Mutating a minibinder against a GCN5 N-acetyltransferase

The target was the N-acetyltransferase GCN5 from Pontibacillus halophilus: MRSAHPKDGKDVLNFTKTMLQEADYLITKPTEYLVPLRREKRMIKQFMYARGRLFLLLFHETRLVGMLDLMNSSRKRLSHVADIGMSIDSAYQNLGLGRLLLQHARAWAEAHPTIEKLALEVFKQNEQAIHLYTSLGFVQEGEKKQAVKLEDGTYDSLIQMGRSVLKGGRLDE

The starting design was a 66-residue minibinder: MEDEEDEEDEEEYEEKFQELMERLGEELLELFKKKGIPPGHFVLYAIDSSPFKPYLVFEFDIEDES

Folding the sequences together gives this model.
Amino acid sequence: MRSAHPKDGKDVLNFTKTMLQEADYLITKPTEYLVPLRREKRMIKQFMYARGRLFLLLFHETRLVGMLDLMNSSRKRLSHVADIGMSIDSAYQNLGLGRLLLQHARAWAEAHPTIEKLALEVFKQNEQAIHLYTSLGFVQEGEKKQAVKLEDGTYDSLIQMGRSVLKGGRLDE
Amino acid sequence: MEDEEDEEDEEEYEEKFQELMERLGEELLELFKKKGIPPGHFVLYAIDSSPFKPYLVFEFDIEDES
């Protein structure tokens, strides 16, 4: 394994654009974050310097196979809560990838100066994901009934789950 | 001199982010080797929206074992 560290913002921007433009998954994904990455260095820096955001993107060859995003509100009174989104390619599910990404997102949040809580929403019928989140200390905080209309005309709920983040005041030394 | 304290806090945060994400990269490599996932080239983008240095890239290869 080797790490590549950006030497300046333009090199980072060009590399990121190339990887994201070639990823078949991302061409079909409606993400406002990815659209700005096709633009100038300054716009991508604006996204990268927004507080309380983390993006983890795992590619196999040019295919996006795992993603975790963690984003907070720009509203000051709500900015201590970060919402998690996670997607894992079906061929890579049930290998422990989701757990690993979440554990590191949690460690990131614990080290972050202002994030104090993690939150997410999950389909009620997605029992595997609920089990995973529960095993990582998330608890159900609410249910949005009939929040999802399925293609067969039936409904599902969105389960709201949350977990507090403990702060040590400084990064662990 | 007071600006030096802000720079030290930024450098400390960036080092912790780098260490945390490098550990993620190592654990991903170990997980994939253990689980026998398809071989190939993997790239992890770890993008922190901190105003200091939010962007890191880790690359690793998983080869066929025969």

The site spanned an exposed strand of the target, around Phe55 to Phe59, and the helices beside it. In the starting design, the binder's first strand paired with that strand, and its second paired with the target's N-terminal Arg2 and Ala4. The binder's helix lay across a largely hydrophobic surface running from target Leu95 to Trp108.

All structures and outcomes described here were computed, and none was measured. Each step mutated the reference, meaning the best design up to that point, and was compared with it.

The first step, E27S with Y45P, was predicted to weaken binding greatly. Binder Glu27 had rested on target Leu100, while Tyr45 had touched target Phe15, Met19, Leu57 and Phe59 and paired its backbone with Leu57. The variant could not be placed reliably. Proline lacks the amide hydrogen used in strand pairing, making it the likelier cause, though the serine was not tested alone.

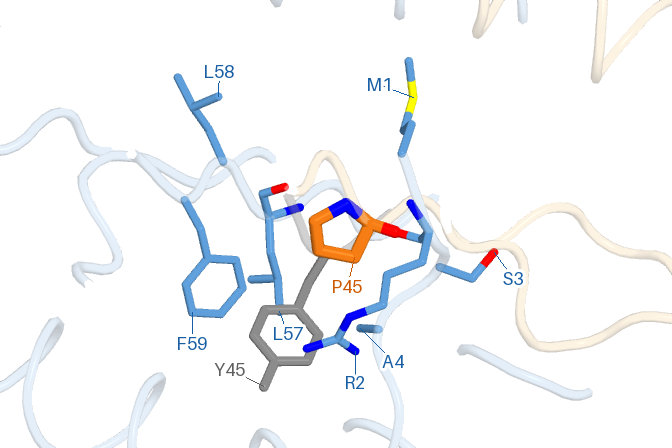
Y45P near target Leu57 and Phe59, with the old side chain gray, the new one orange and target residues blue. The close-ups each come from a single predicted structure, whose polar contacts are dashed; the description keeps to bonds found in a majority of the models.

Y45R with V57T was computed to be unfavorable. Binder Arg45 kept the backbone pairing and formed a salt bridge with target Asp8, but it left Phe15 and Met19 and brought its charge close to Arg2 and Lys7. On the second strand, Thr57 traded the backbone pairing with target Ala4 for a hydrogen bond to the backbone of Arg2. The salt bridge probably could not repay the lost packing and pairing.

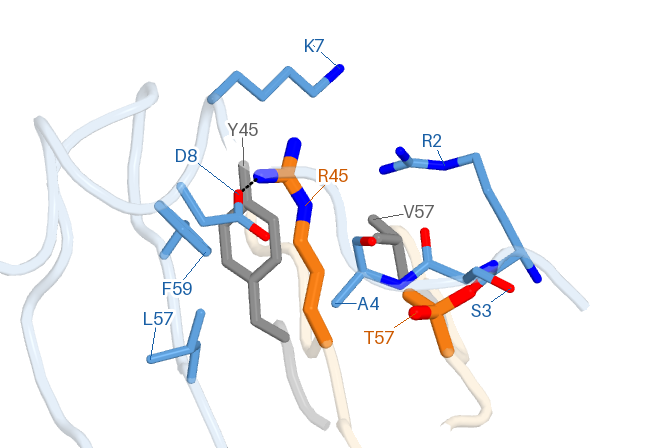
Y45R and V57T with target Arg2, Ala4, Lys7, Asp8, Leu57 and Phe59.

With P38A and F42D, the design was far less likely to bind, by the model. Binder Pro38 had only grazed target His60, whereas Phe42 had lain against both Leu58 and His60. No dependable complex emerged. Putting a short, charged side chain where an aromatic ring had covered a leucine seemed the greater liability.

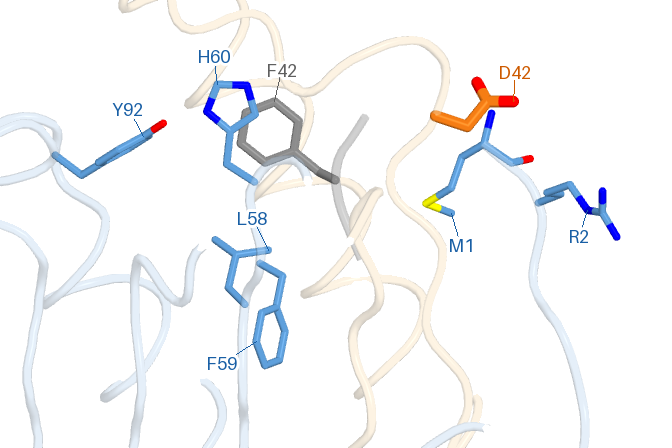
F42D, laid onto the earlier design's pose, near target Leu58, His60 and Tyr92.

The combination of F52L and F58Y was predicted to be harmful. Binder loop position 52 made no lasting contact with either side chain. Phe58 had leaned on target Ser3, and the more polar Tyr58 let that contact go, which may have loosened the second strand. On the helix, binder Arg23 replaced Leu20 against target His104.

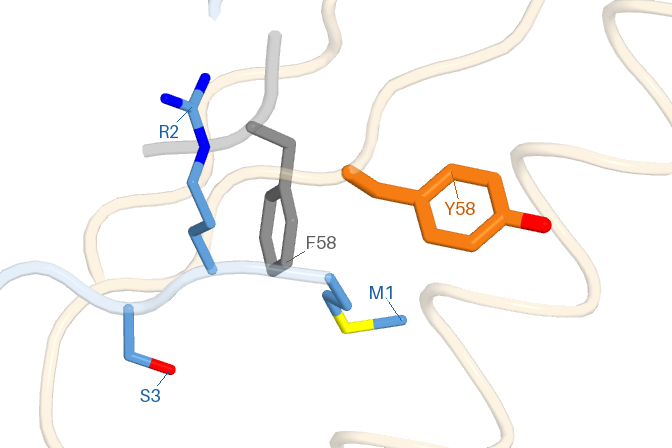
F58Y beside target Met1, Arg2 and Ser3.

K16Y and L29F together were predicted to be harmless, but no improvement. Neither helix position had held the target before. Binder Tyr16 now reached target Ala111, while Phe29 stayed clear. The binder shifted, and its loop residues Ser49 and Tyr55 slipped off target Met48 and Pro6, perhaps offsetting the added packing.

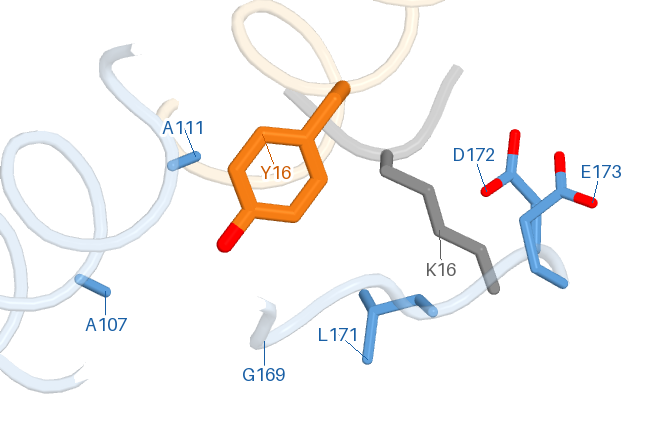
K16Y near target Ala107 and Ala111.

Next came E26Q with P39L, which was predicted to weaken binding. Binder Gln26 touched target Met1 just as the glutamate had. Leu39, however, lost the hydrogen bond that the backbone of Pro39 had made to target His60. Loss of that bond, at the entrance to the first strand, was a plausible cause.

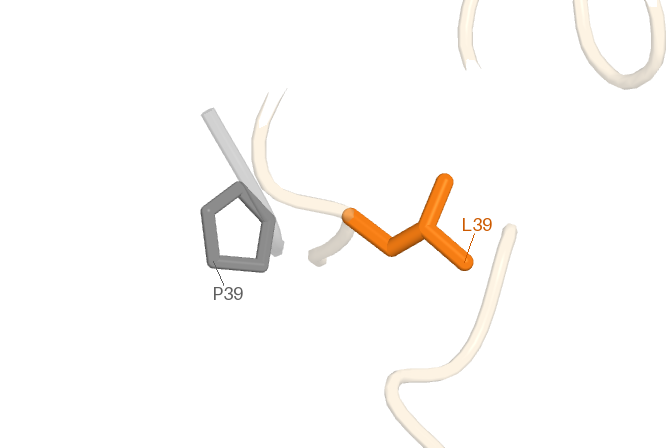
P39L, with no target residue close enough to be drawn.

G40Y with V43M was computed to be strongly unfavorable. Binder Tyr40 only brushed target His60, much as the glycine had, and Met43 kept the backbone pairing with target Phe59. Yet the binder moved, pulling Leu24 and Phe32 off target Leu56 and Leu58. Glycine permits backbone angles that tyrosine resists, so the start of the strand may have been strained, but the longer methionine could also have contributed.

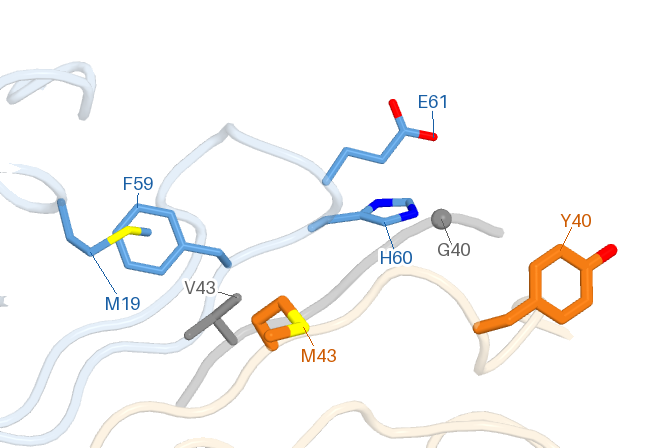
G40Y and V43M with target Met19, Phe59, His60 and Glu61.

Y13E plus F60L left the design less likely to bind, by the model. Binder Tyr13 had skimmed target Trp108, Ala111, His112 and Pro113, and Glu13 skimmed only Pro113. Leu60 lost the contact Phe60 had made with target Met1, and binder Phe32 came off target Leu97. Both mutations removed an aromatic ring from the rim of the interface, and either could have mattered.

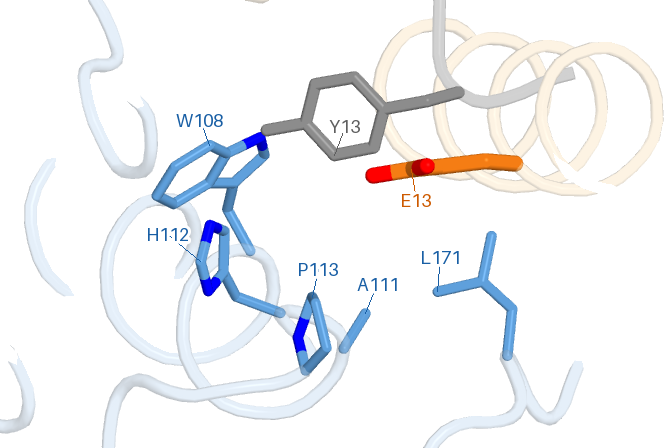
Y13E near target Trp108, Ala111, His112 and Pro113.

Y45I with F58I was predicted to strengthen binding. Binder Ile45 kept the backbone pairing with target Leu57 and packed against Phe15, Thr16 and Phe59. Ile58 touched target Met1 as well as Ser3, and binder Gln18 and Glu22 gained hydrogen bonds to target His5 and Ser3. Isoleucine is hydrophobic and favors strands, which probably suited both positions, though their shares could not be separated. This variant became the reference.

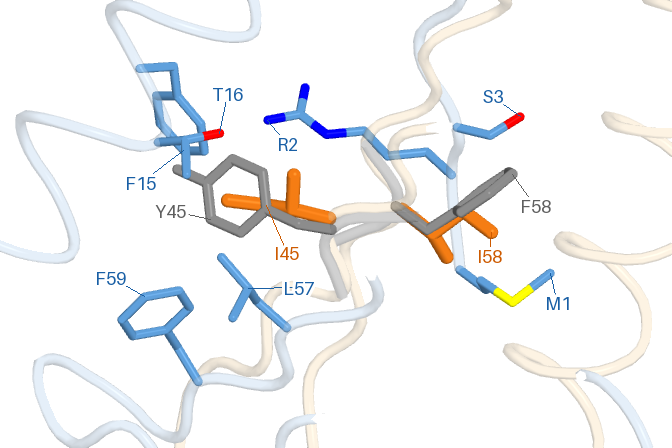
Y45I and F58I with target Met1, Ser3, Phe15, Thr16, Leu57 and Phe59.

I47R with K53D was computed to be neutral and was not kept. Binder Ile47 had both packed and paired with target Phe55. Arg47 retained the pairing, but its side chain lay against target Phe47 and Ala50 and hydrogen bonded to the Phe47 backbone. Position 53 stayed off the target. Arginine's long aliphatic stem apparently supplied enough packing to stand in for isoleucine.

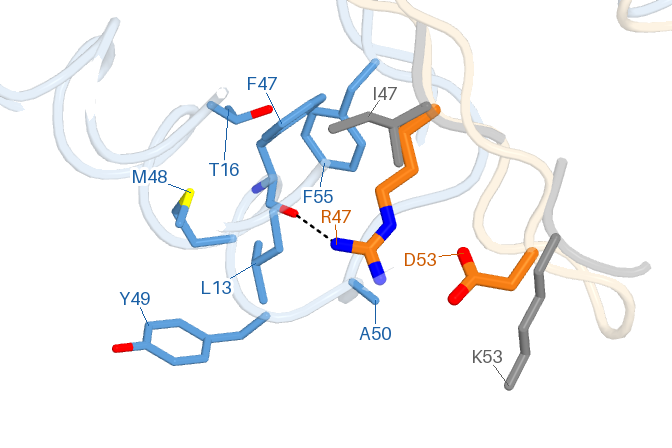
I47R and K53D with target Phe47, Ala50 and Phe55.

The pair L28R and L29Y was predicted to be harmful. Binder Leu28 had sat on target Leu58 and Leu100, and Arg28 held neither. Tyr29, replacing a leucine that had scarcely reached target Met1, now met Leu100 and hydrogen bonded to His104. The binder had shifted, with Phe17 leaving target Leu54 and Trp108. A charge facing the leucine patch most likely displaced the helix, especially as an aromatic ring at 29 had been tolerated earlier.

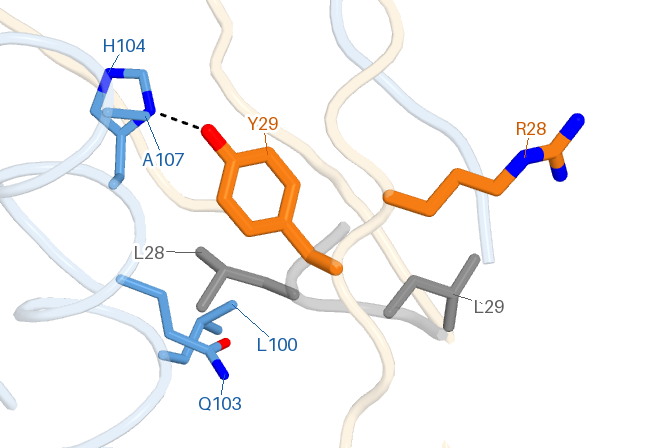
L28R and L29Y near target Leu100 and His104, with the old binder laid onto the new pose.

After F42Y and Y55P, the design was more likely to bind, by the model. Binder Tyr42 stayed on target His60 and added packing and a hydrogen bond with Tyr92, so its hydroxyl seemed to have found a partner. In the loop, Tyr55 had touched target Gly9 and Val12, whereas Pro55 rested on Val12 and Thr16 and may have stiffened the backbone. Binder Asp6 and Glu10 also engaged target Lys45, the latter through a salt bridge. Both mutations were carried into the new reference.

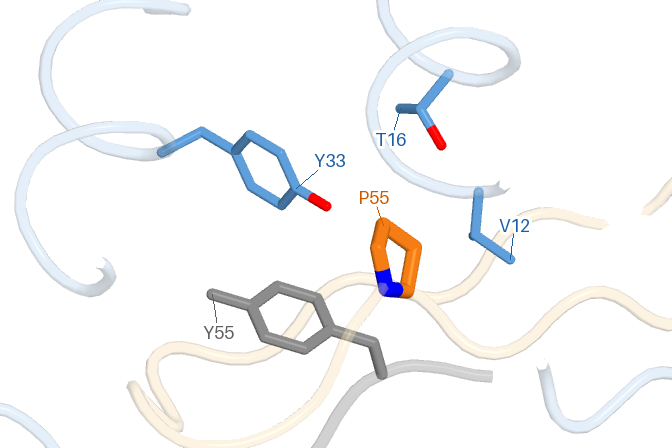
Y55P near target Val12, Thr16 and Tyr33, with the old binder laid onto the new pose.

V43L with S50L was predicted to leave binding about the same. Like the valine, binder Leu43 touched target Phe15 and paired with Phe59, while Leu50 took over the serine's contact with target Met48. The larger side chains found no new partners, and binder Glu10 lost its salt bridge to target Lys45. The reference stood.

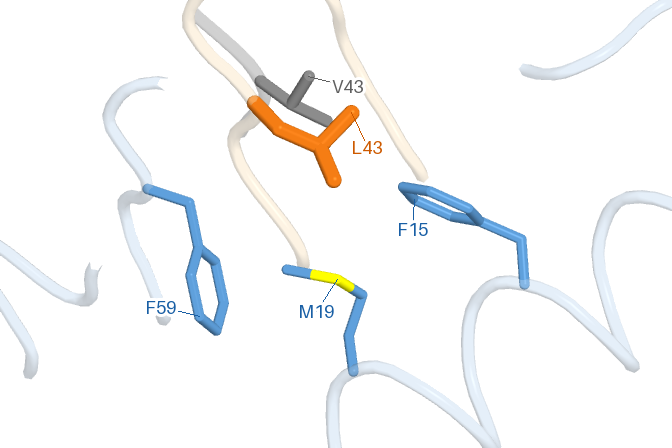
V43L with target Phe15, Met19 and Phe59.

L20I and H41K were likewise predicted to be harmless, without displacing the reference. Binder Ile20 kept target His104 and Ala107 but gave up Trp108, while Tyr13 and Lys16 gained contacts just beyond it. Lys41 reproduced the histidine's hydrogen bonds to target Glu61. These ran through the binder's backbone, which probably explained the tolerance.

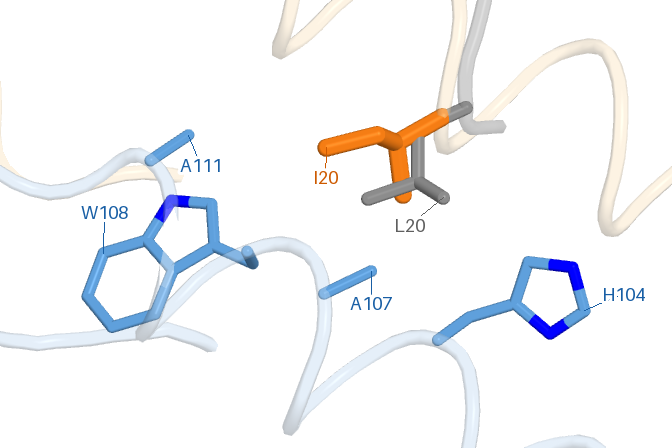
L20I with target His104, Ala107, Trp108 and Ala111.

Pairing H41K with V43T was computed to be neutral as well, so neither was kept. Binder Lys41 again held target Glu61. Thr43 lost the valine's contact with target Phe15 but stayed paired with Phe59. Threonine is branched like valine and sits well in strands, and the backbone pairing appeared to count for more here than the side-chain contact.

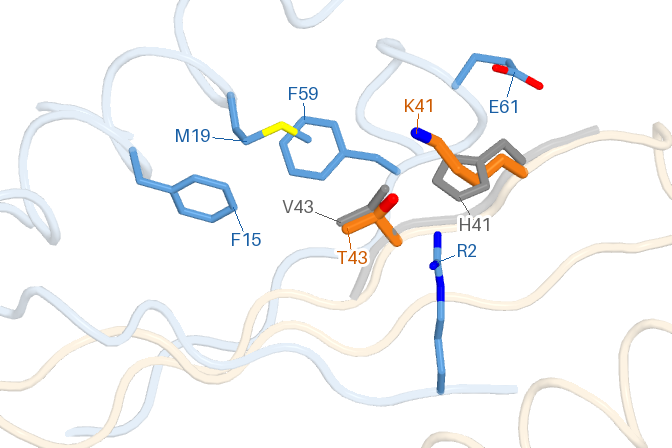
V43T and H41K with target Phe15, Phe59 and Glu61.

E10I with E59K made the design neither more nor less likely to bind, by the model. Binder Ile10 exchanged the salt bridge to target Lys45 for packing on Lys41, Ile44 and Lys45. Lys59 lost the glutamate's salt bridge and backbone pairing with target Arg2, as one might expect from like charges. The binder shifted, and its Asp3 and Asp6 formed salt bridges with target Arg38 and Lys45. Gains and losses seemed to cancel, and the reference was retained.

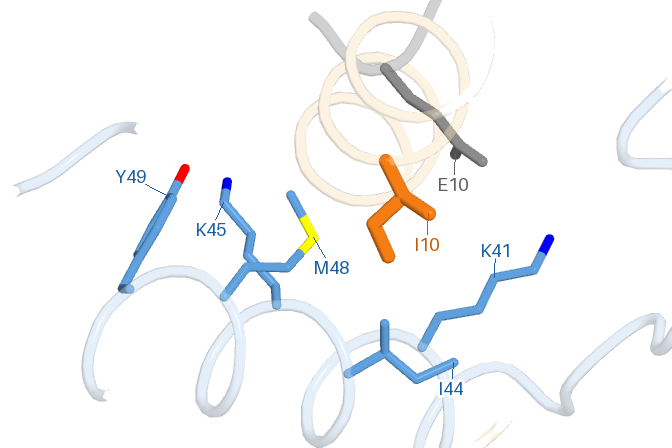
E10I with target Lys41, Ile44 and Lys45.

The mutations E10G and E27D were predicted to be harmless but were not adopted. Binder Gly10 lost all contact with target Lys45. Asp27 stayed on target Leu100, as Glu27 had, and added a hydrogen bond to His104. Either that bond compensated or the exposed salt bridge had been worth little, as the other neutral variants lacking it suggested.

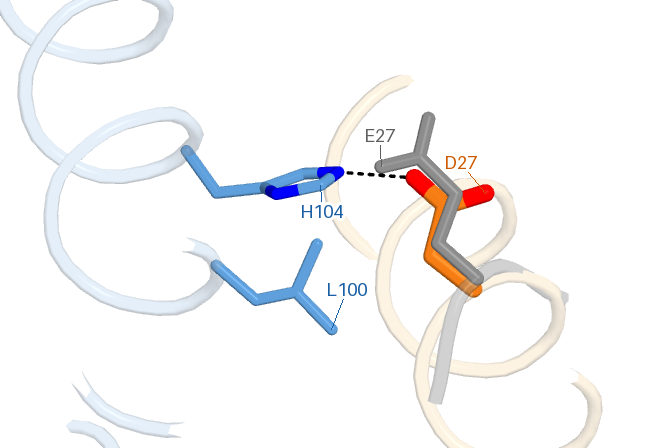
E27D with target Leu100 and His104.

V43L combined with I58V was computed to be unfavorable. Binder Leu43 kept the valine's contacts, and Val58 touched target Ala4 in addition to Met1. The binder nevertheless shifted, and its Asp6 and Glu10 released target Lys45. Since V43L had been tolerated in another pairing, suspicion fell on the smaller side chain at 58, although its own contacts did not explain the decline.

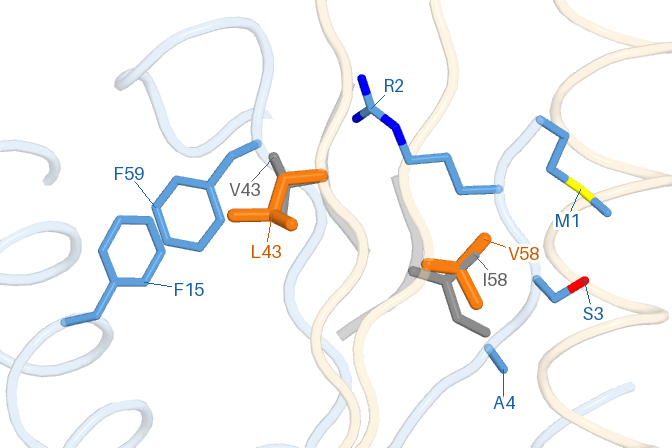
V43L and I58V with target Met1, Ala4, Phe15 and Phe59.

P39R with F52L was predicted to have little effect on binding, and the reference stayed. Binder Arg39 kept the backbone hydrogen bond to target His60, so that bond did not require proline. Leu52 packed on target Ile44, where the phenylalanine had only grazed Lys41. This tolerance hinted that F58Y had been the costly partner of F52L earlier, though the reference had changed since then.

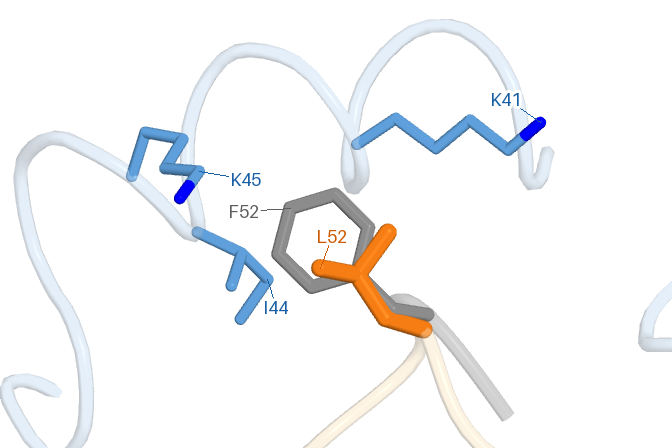
F52L with target Lys41, Ile44 and Lys45.

The best design overall carried F42Y, Y45I, Y55P and F58I. It was predicted to bind better than the starting design, with a confidently modelled interface: MEDEEDEEDEEEYEEKFQELMERLGEELLELFKKKGIPPGHYVLIAIDSSPFKPPLVIEFDIEDES

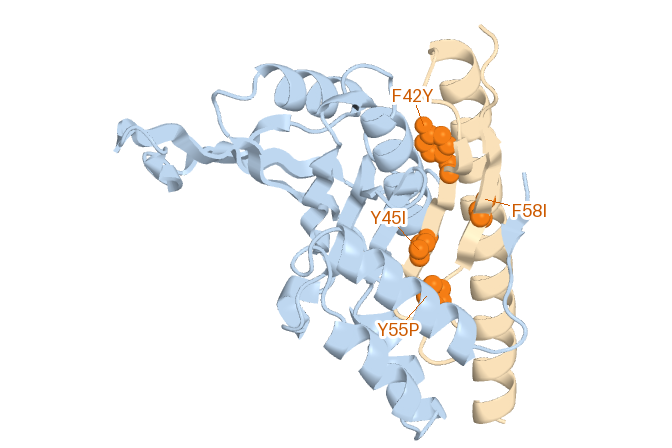
The whole final complex, with the target pale blue, the binder pale orange and the side chains that differ from the start as orange spheres.

Taken together, the predictions favored a binder that extended the target's sheet and covered the hydrophobic surface beside it. Binder positions 41, 43, 45 and 47 paired with target Glu61, Phe59, Leu57 and Phe55. Side chains could vary at 41, 43 and 47, while 45 did best with isoleucine facing target Phe15 and Phe59. Position 42 favored an aromatic ring, with tyrosine reaching target Tyr92. The best design also had proline at 55 against target Val12 and Thr16, and isoleucine at 58 and phenylalanine at 60 against Met1.

On the helix, the modelled interface rested on hydrophobic side chains at 17, 20, 24, 28 and 32, covering target Leu54, Leu56, Leu58, Leu97, Leu100 and Trp108. Acidic residues near the binder's N terminus complemented target Lys41, Arg42 and Lys45, though the salt bridge from Glu10 appeared dispensable. With the caution that every mutation was tested in a pair, the predictions argued against proline at 45, a charge at 28, 42 or 45, a bulky replacement for Gly40, tyrosine or valine at 58, and stripping the aromatic rings from 13 and 60 together.